Client: The target is a DUF2508 family protein from Bacillaceae, possibly a single domain of it: MAKKIKKSDMDEQLLDSIFKLENEWKHISSLLEQSIERPVHAVSREALAQANYLFLLREARHRKVSAMSFR

The starting binder is this antibody Fv: VH: QVQLQQSGAELARPGASVKLSCKASGYTFTFFEMQWLKQRPGQGLEWIGAIYPLIGYTKFTQKFKDKATLTADKSSTTAYMQLSSLASEDSAVYYCARLNYLRGEIQYWGQGTTLTVSS VL: QAVVTQESALTTSPGETVTLTCRSSTGFGGDDQDVNWVQEKPDHLFTGLIGGTSDRLPGVPARFSGSLIGDKAALIITGAQTEDEAIYFCALFYDFISVFGGGTKLTVL

The predicted pose of the binder on its target:
Amino acid sequence: MAKKIKKSDMDEQLLDSIFKLENEWKHISSLLEQSIERPVHAVSREALAQANYLFLLREARHRKVSAMSFR
Amino acid sequence: QVQLQQSGAELARPGASVKLSCKASGYTFTFFEMQWLKQRPGQGLEWIGAIYPLIGYTKFTQKFKDKATLTADKSSTTAYMQLSSLASEDSAVYYCARLNYLRGEIQYWGQGTTLTVSS
Amino acid sequence: QAVVTQESALTTSPGETVTLTCRSSTGFGGDDQDVNWVQEKPDHLFTGLIGGTSDRLPGVPARFSGSLIGDKAALIITGAQTEDEAIYFCALFYDFISVFGGGTKLTVL
Repeated sequence: MAKKIKKSDMDEQLLDSIFKLENEWKHISSLLEQSIERPVHAVSREALAQANYLFLLREARHRKVSAMSFR
Repeated sequence: QVQLQQSGAELARPGASVKLSCKASGYTFTFFEMQWLKQRPGQGLEWIGAIYPLIGYTKFTQKFKDKATLTADKSSTTAYMQLSSLASEDSAVYYCARLNYLRGEIQYWGQGTTLTVSS
Repeated sequence: QAVVTQESALTTSPGETVTLTCRSSTGFGGDDQDVNWVQEKPDHLFTGLIGGTSDRLPGVPARFSGSLIGDKAALIITGAQTEDEAIYFCALFYDFISVFGGGTKLTVL
């Protein structure tokens, strides 16, 4: 029997994913700032991470997700 | 205490550029959108644009796309707006305001920076 | 491309209920749209009052409330006070963009 997932559990997972992408973005940006050369694949990963972050952020707003840490 | 402290008054000549700052404190700078607004005397607020500091994502009203550049320095928790090719209509008070993107709330405002463009 | 329109001025008396209204050329029925109400007092003192269309922001007096009424957004001041004399802006927020109305000057006599 499949377990039902509550909206609050999905919202929390979405926020967790946003925070993980935030951390990945910070990591990628830090590596690029320290590098004299900026390889094309690292710049492409930065752009993809930005697009994914924006997508999840818009989804969180659409779902009316609210977290205490955002006050 | 959340605070947005804006840079001091600016006097500039036509054709010059100016960079205004908005120092944020009392909250996690990267979690909130920073909006910029213009108010000329006797007029309402014009929305210029916004930046989401974590990723540098920006949006502008069409009127300001070639006038304003928005940046943010995460380490100093400071947002910047550069205005280029200054003209007399750019004389105004400019505000930064923090928006909570997820809640759709504009709660905190800077004190404003007066820009005067004169020949 | 929304255009937000407000009354230019309203007059009320202490203790009365006054309603400020806000219209959008694109309406208020769109997904992920929120109305903000912002107060401007003398010397460019801006304070957020209402966000999320109806949510009173922390520290805002209980006499301020926000709602949708028909095809308009409304800021309702129940029992206006003399210190409520100010300019009130509504702003429509969607997808990183805010669109501000021209502001309503409220006089409390």

Where do they meet?

Consultant: On a mostly helical site. Numbering each chain sequentially, heavy-chain CDR-H1 faces target F19, E22 and F70, while CDR-H2 covers W25, Q50, Y53 and L54. CDR-H3 and the light chain gather around target L57, R58, R61 and H62. Every structure and outcome here is computed, and none is measured.

Client: Does heavy-chain F31->H strengthen or weaken the predicted complex?

Consultant: It strengthens it greatly and is carried forward. The phenylalanine packs against target F19, E22 and F70. Histidine keeps F70 and hydrogen-bonds to E22, so a polar ring probably suits this acidic neighbour better. Heavy-chain Y52 also gains a hydrogen bond to target Y53.

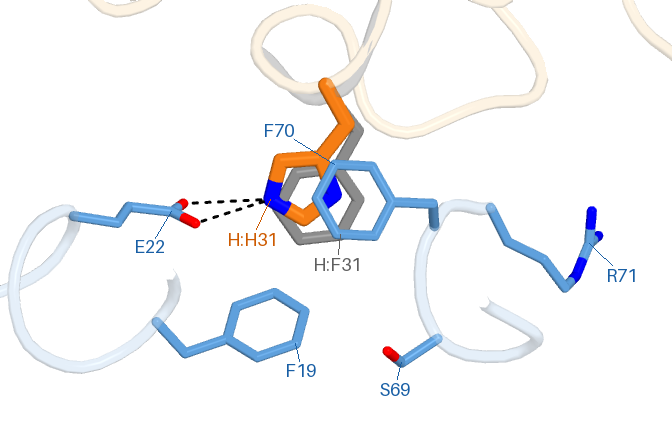
Heavy-chain F31->H near target F19, E22 and F70, with the old side chain gray, the new one orange and target residues blue. In every panel, a dashed line is a polar contact in that particular model; some don't hold up in repeat predictions, and the text doesn't count them.

Client: Is heavy-chain Y52->F a stronger binder, a weaker one, or no change?

Consultant: A much weaker one, by prediction. The CDR-H2 ring still rests on target Y53 and L57, but without its hydroxyl it cannot hydrogen-bond to Y53. Heavy-chain F32 also loses target F70 and R71, so the cost may extend beyond one bond.

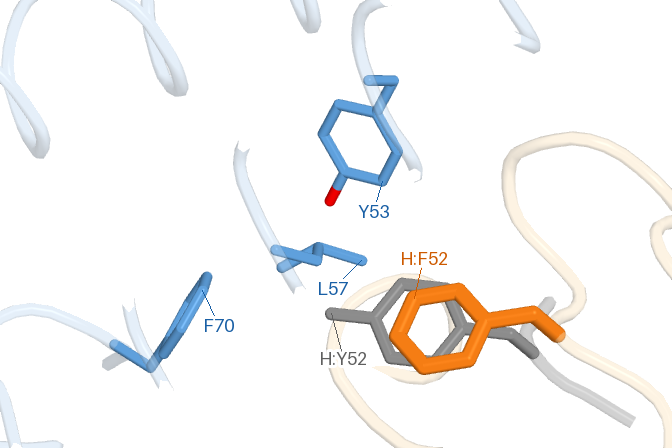
Heavy-chain Y52->F with target Y53, L57 and F70.

Client: With heavy-chain L54->A, would the complex be more or less stable?

Consultant: Less stable in the model. This CDR-H2 leucine packs on target E22, W25 and Y53, and its backbone hydrogen-bonds to W25. Alanine loses both W25 contacts, and the bond from heavy-chain H31 to E22 goes too. Those losses plausibly explain the drop.

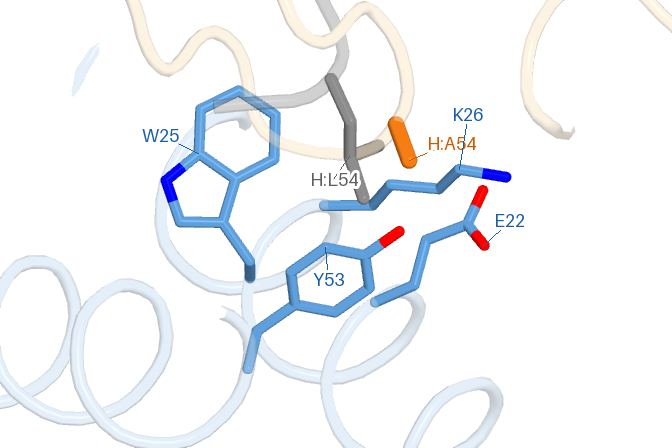
Heavy-chain L54->A with target E22, W25 and Y53.

Client: What's the verdict on heavy-chain L102->I / light-chain D34->Y?

Consultant: Unfavourable, with weaker predicted binding. Isoleucine in CDR-H3 keeps target A60 and F70 but exchanges R61 and A67 for L57 and V65. In CDR-L1, tyrosine packs on R61 and bonds to its backbone, replacing a salt bridge. The missing charge is a likely cost, though neither edit is isolated.

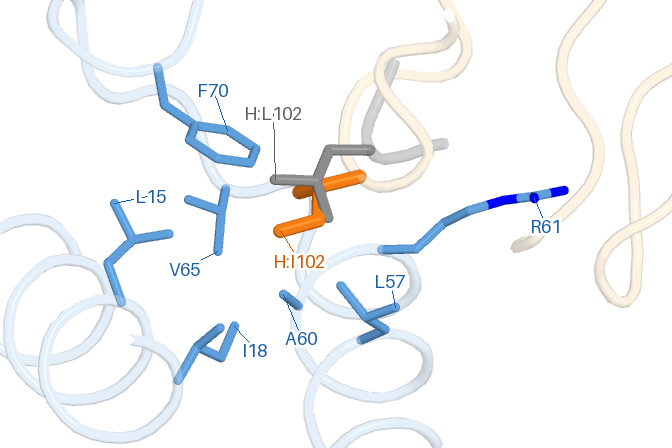
Heavy-chain L102->I with target L57, A60, R61, V65 and F70.

Client: Does heavy-chain F32->L / G104->R strengthen or weaken things?

Consultant: It weakens the modelled complex sharply. Leucine gives up the ring's contacts with target F70 and R71. Where glycine only grazes target R61, arginine packs against it and bonds to its backbone, but brings two positive charges together. Either edit could be responsible.

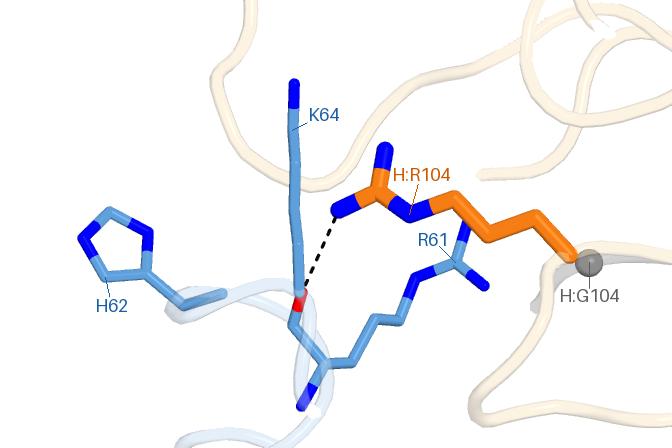
Heavy-chain G104->R with target R61, H62 and K64.

Client: How would you class heavy-chain I55->F / Y101->D?

Consultant: As a far weaker predicted binder. I55 normally nestles among target W25, Q50, Y53 and L54, while Y101 lies against L57, R58 and R61. The mutant cannot be placed reliably, so crowding by phenylalanine and lost packing with aspartate are only guesses.

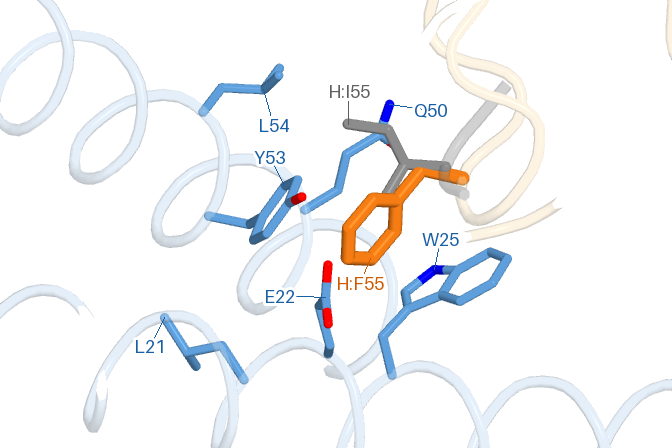
Heavy-chain I55->F with target W25, Q50, Y53 and L54.

Client: Would heavy-chain L54->G / Q107->E make the complex more or less stable?

Consultant: Less stable, as computed. Glycine only brushes target E22 and W25, losing the leucine's packing and backbone bond, and it may loosen the loop. Position 107 has no lasting target contact either way, which points toward the glycine without proving it.

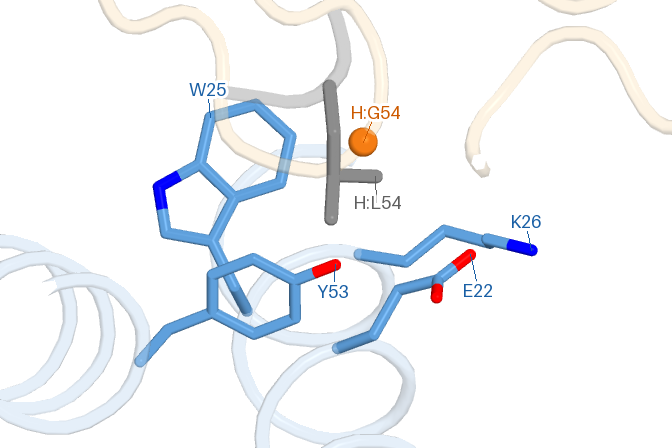
Heavy-chain L54->G with target E22, W25 and Y53.

Client: Your verdict on heavy-chain Y52->F / Y57->M?

Consultant: Very unfavourable for predicted binding. Position 52 loses target Y53 altogether and keeps L57. Methionine retains the packing on target L54 but drops the tyrosine's hydrogen bond to R58. Y52->F does badly alone, so the methionine's share is unclear.

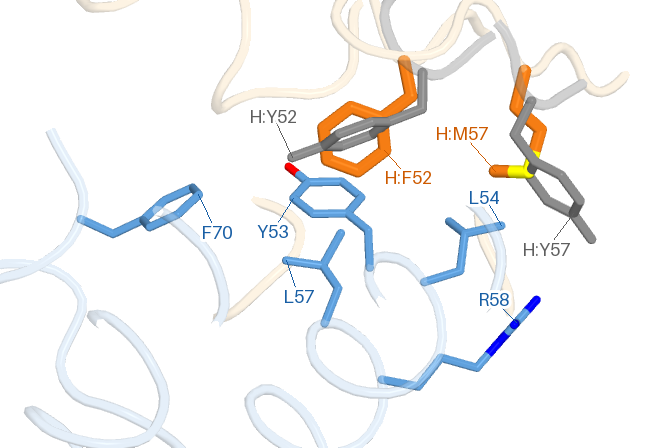
Heavy-chain Y52->F / Y57->M with target Y53, L54, L57 and R58.

Client: Does heavy-chain Y27->F / light-chain F93->I strengthen or weaken the complex?

Consultant: The prediction is that it weakens it greatly. Beforehand, Y27 just skims target R71, and F93 in CDR-L3 packs on R61. No trustworthy arrangement emerges for the mutant, so the contacts cannot explain the result.

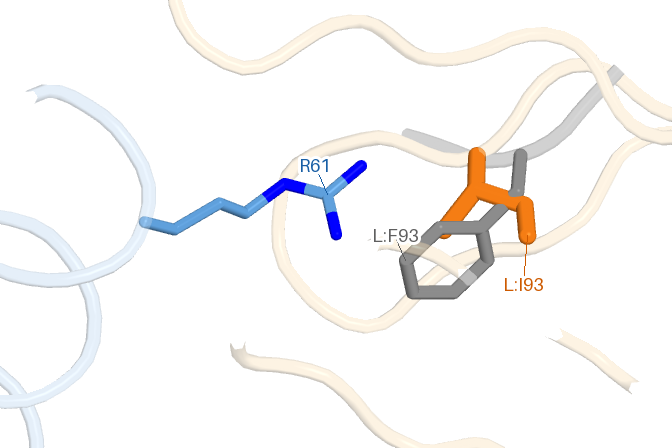
Light-chain F93->I with target R61.

Client: Stronger, weaker or no change for light-chain D31->L?

Consultant: Weaker, by prediction. Both side chains rest against target H62, so the contacts offer no explanation. Perhaps this CDR-L1 position prefers an acid near the target's basic residues.

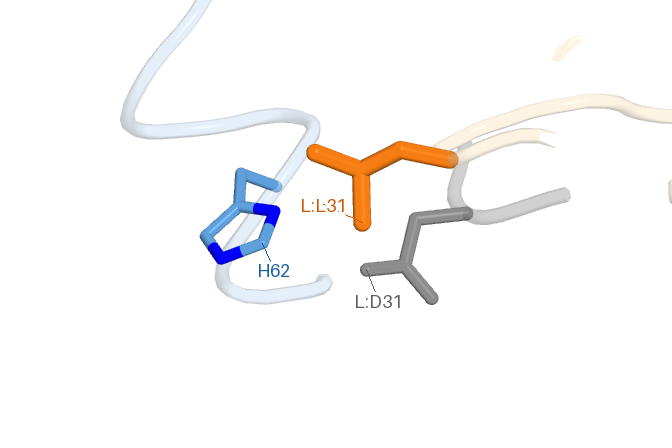
Light-chain D31->L with target H62.

Client: Is the complex more or less stable with light-chain D32->Q?

Consultant: Less stable in the model. Glutamine keeps the backbone bond to target R61 and the packing on H62, but loses the hydrogen bond to H62. The shorter, charged aspartate seems the better partner for that histidine.

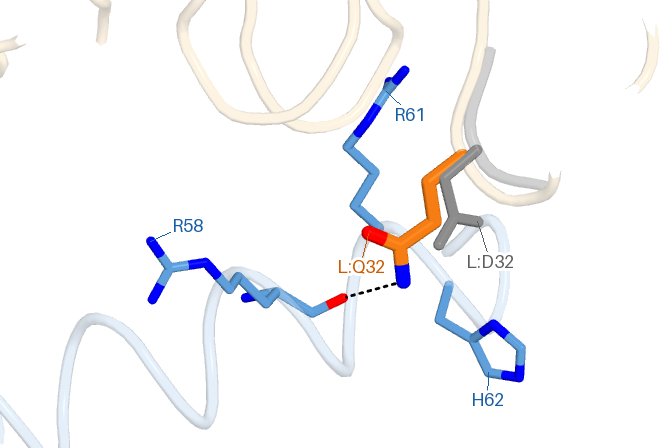
Light-chain D32->Q with target R58, R61 and H62.

Client: What's the verdict on heavy-chain T30->R / G56->S?

Consultant: Favourable: predicted binding improves, and both edits join H31 in the best design so far. Threonine hardly reaches target E22, whereas arginine forms a salt bridge with it, despite the positive K26 nearby. Serine adds a glancing contact with Q50, and heavy-chain L54 stops packing on W25. The salt bridge is the likelier contributor, but the edits come only as a pair.

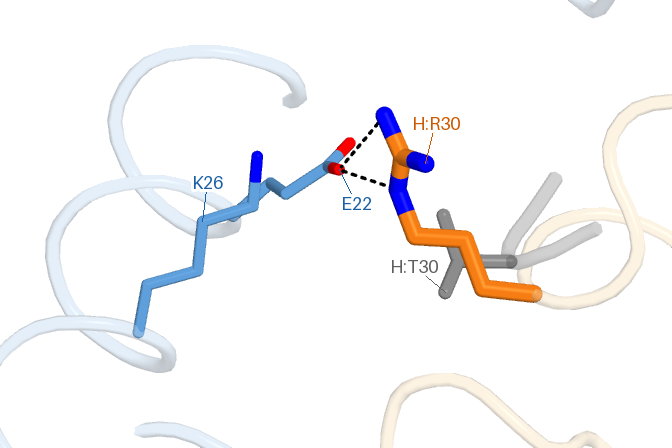
Heavy-chain T30->R with target E22 and K26.

Client: Does heavy-chain Y52->I strengthen or weaken that design?

Consultant: It weakens the computed complex. Isoleucine only grazes target L54 and L57, losing the tyrosine's packing and its bond to Y53. Together with the phenylalanine result, this suggests that hydrophobicity alone is not enough here.

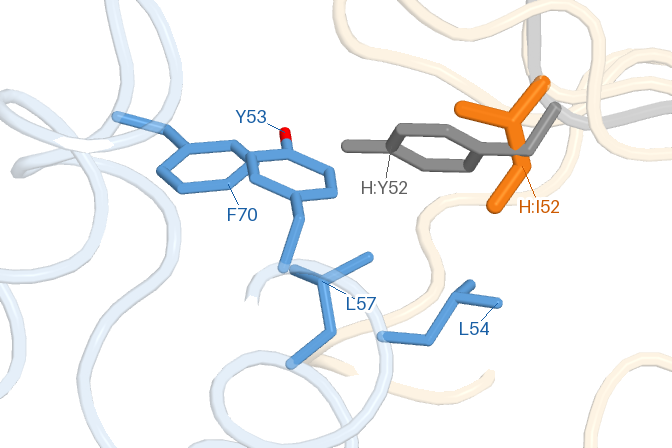
Heavy-chain Y52->I with target Y53, L54 and L57.

Client: Where does heavy-chain L54->D fall: stronger, weaker or unchanged?

Consultant: Far weaker by prediction, with no dependable bound structure. The leucine sits against target E22 and Y53, so aspartate would put one acid beside another. Repulsion is a reasonable inference.

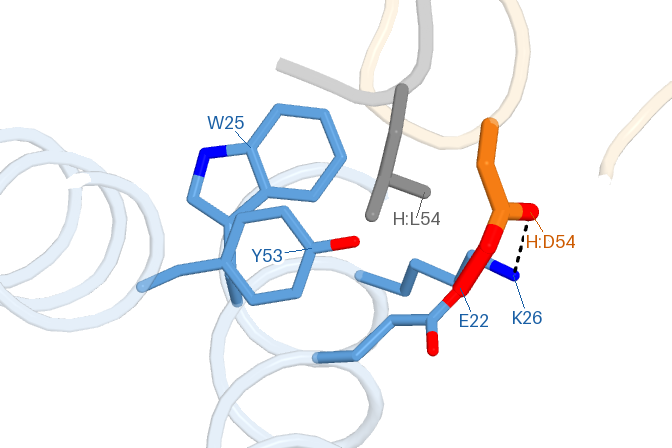
Heavy-chain L54->D with target E22, W25, K26 and Y53.

Client: With R30 and S56 present, would heavy-chain L54->A make the complex more or less stable?

Consultant: More stable in the model, and it is carried forward. Alanine keeps target E22 while giving up Y53 and the backbone bond to W25. However, heavy-chain S56 now packs on W25, and H31 reaches F19 while keeping its bond to E22. The same edit hurts in the earlier design, so its new neighbours probably make the leucine's bulk dispensable.

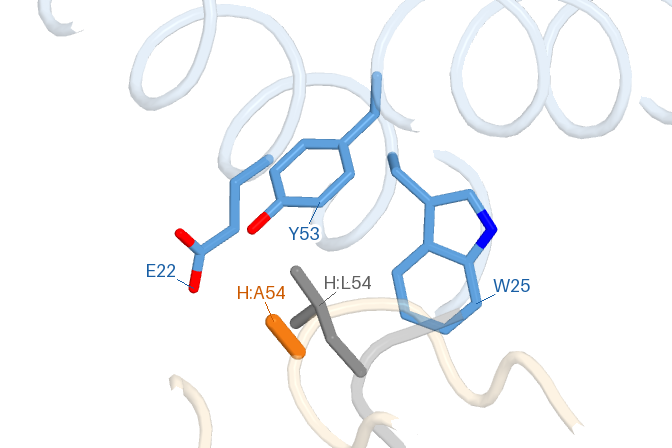
Heavy-chain L54->A with target E22, W25 and Y53.

Client: And the verdict on heavy-chain S56->T / light-chain F93->T?

Consultant: Neutral. Predicted binding is about the same, and neither edit is kept. At 56, threonine packs on target W25 as serine does. At 93, packing on R61 gives way to a backbone hydrogen bond. Both may be tolerated, or their effects may cancel.

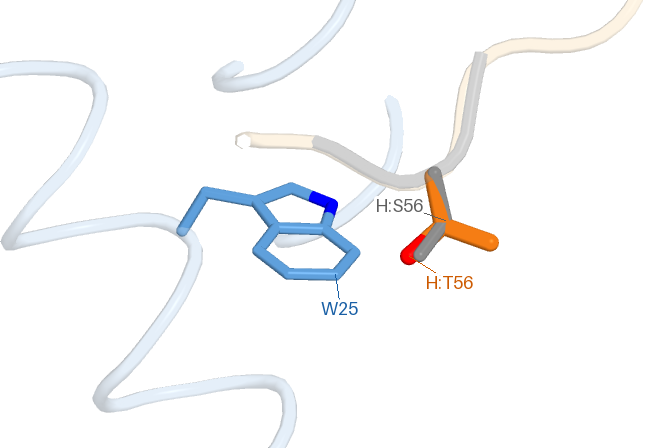
Heavy-chain S56->T with target W25.

Client: Does heavy-chain I55->V / Y101->V strengthen or weaken the complex?

Consultant: It weakens it greatly in the prediction. Both positions keep their backbone bonds, but 55 loses target L54 and 101 stops packing on R58 and R61. Heavy-chain H31 and Y52 also lose their hydrogen bonds. The smaller side chains probably leave gaps, though the blame cannot be divided.

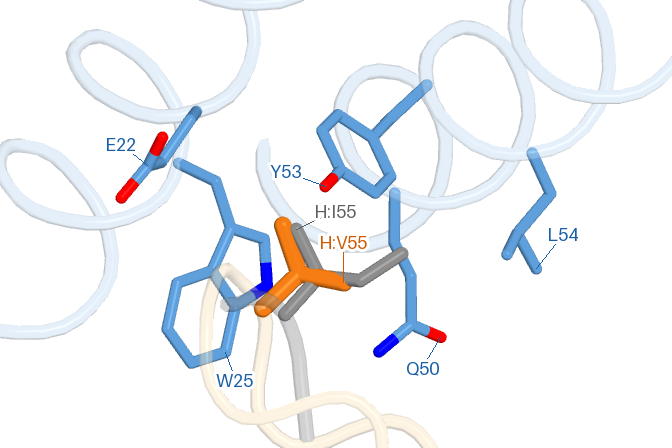
Heavy-chain I55->V with target W25, Q50, Y53 and L54.

Client: Which design is best overall?

Consultant: The one with heavy-chain T30->R / F31->H / L54->A / G56->S, predicted to bind far better than the start, with a confidently modelled interface: VH: QVQLQQSGAELARPGASVKLSCKASGYTFRHFEMQWLKQRPGQGLEWIGAIYPAISYTKFTQKFKDKATLTADKSSTTAYMQLSSLASEDSAVYYCARLNYLRGEIQYWGQGTTLTVSS VL: QAVVTQESALTTSPGETVTLTCRSSTGFGGDDQDVNWVQEKPDHLFTGLIGGTSDRLPGVPARFSGSLIGDKAALIITGAQTEDEAIYFCALFYDFISVFGGGTKLTVL

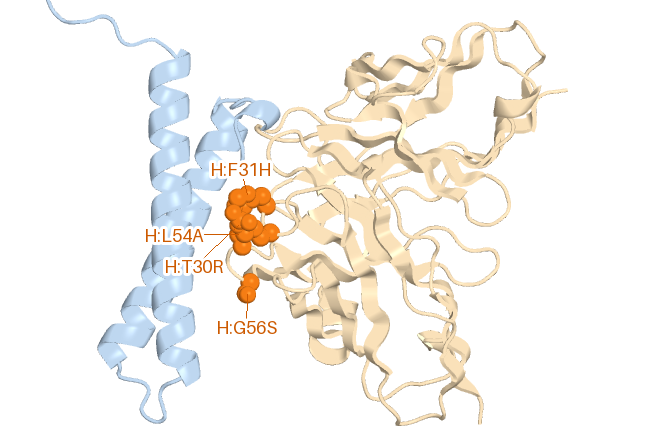
The final complex, with the target pale blue, the binder pale orange and side chains that differ from the start as orange spheres.

Client: So what does this target want from a binder?

Consultant: The predictions favor polar partners for target E22: histidine at heavy-chain 31 and probably arginine at 30. They favor tyrosine at heavy-chain 52, to pack on and bond with target Y53. Alanine at heavy-chain 54 is preferred only once R30 and S56 are present. Heavy-chain I55, Y101 and L102 supply much of the packing and look worth keeping, although they are changed only in pairs.

On the light chain, the predictions favor keeping the aspartates: D31 and D32 beside target H62, and probably D34 and D95, which form salt bridges with R61 and R58. They argue against an acid at heavy-chain 54 and against removing the hydroxyl at 52. More tentatively, they discourage shrinking the main packing residues or adding positive charge beside target R61.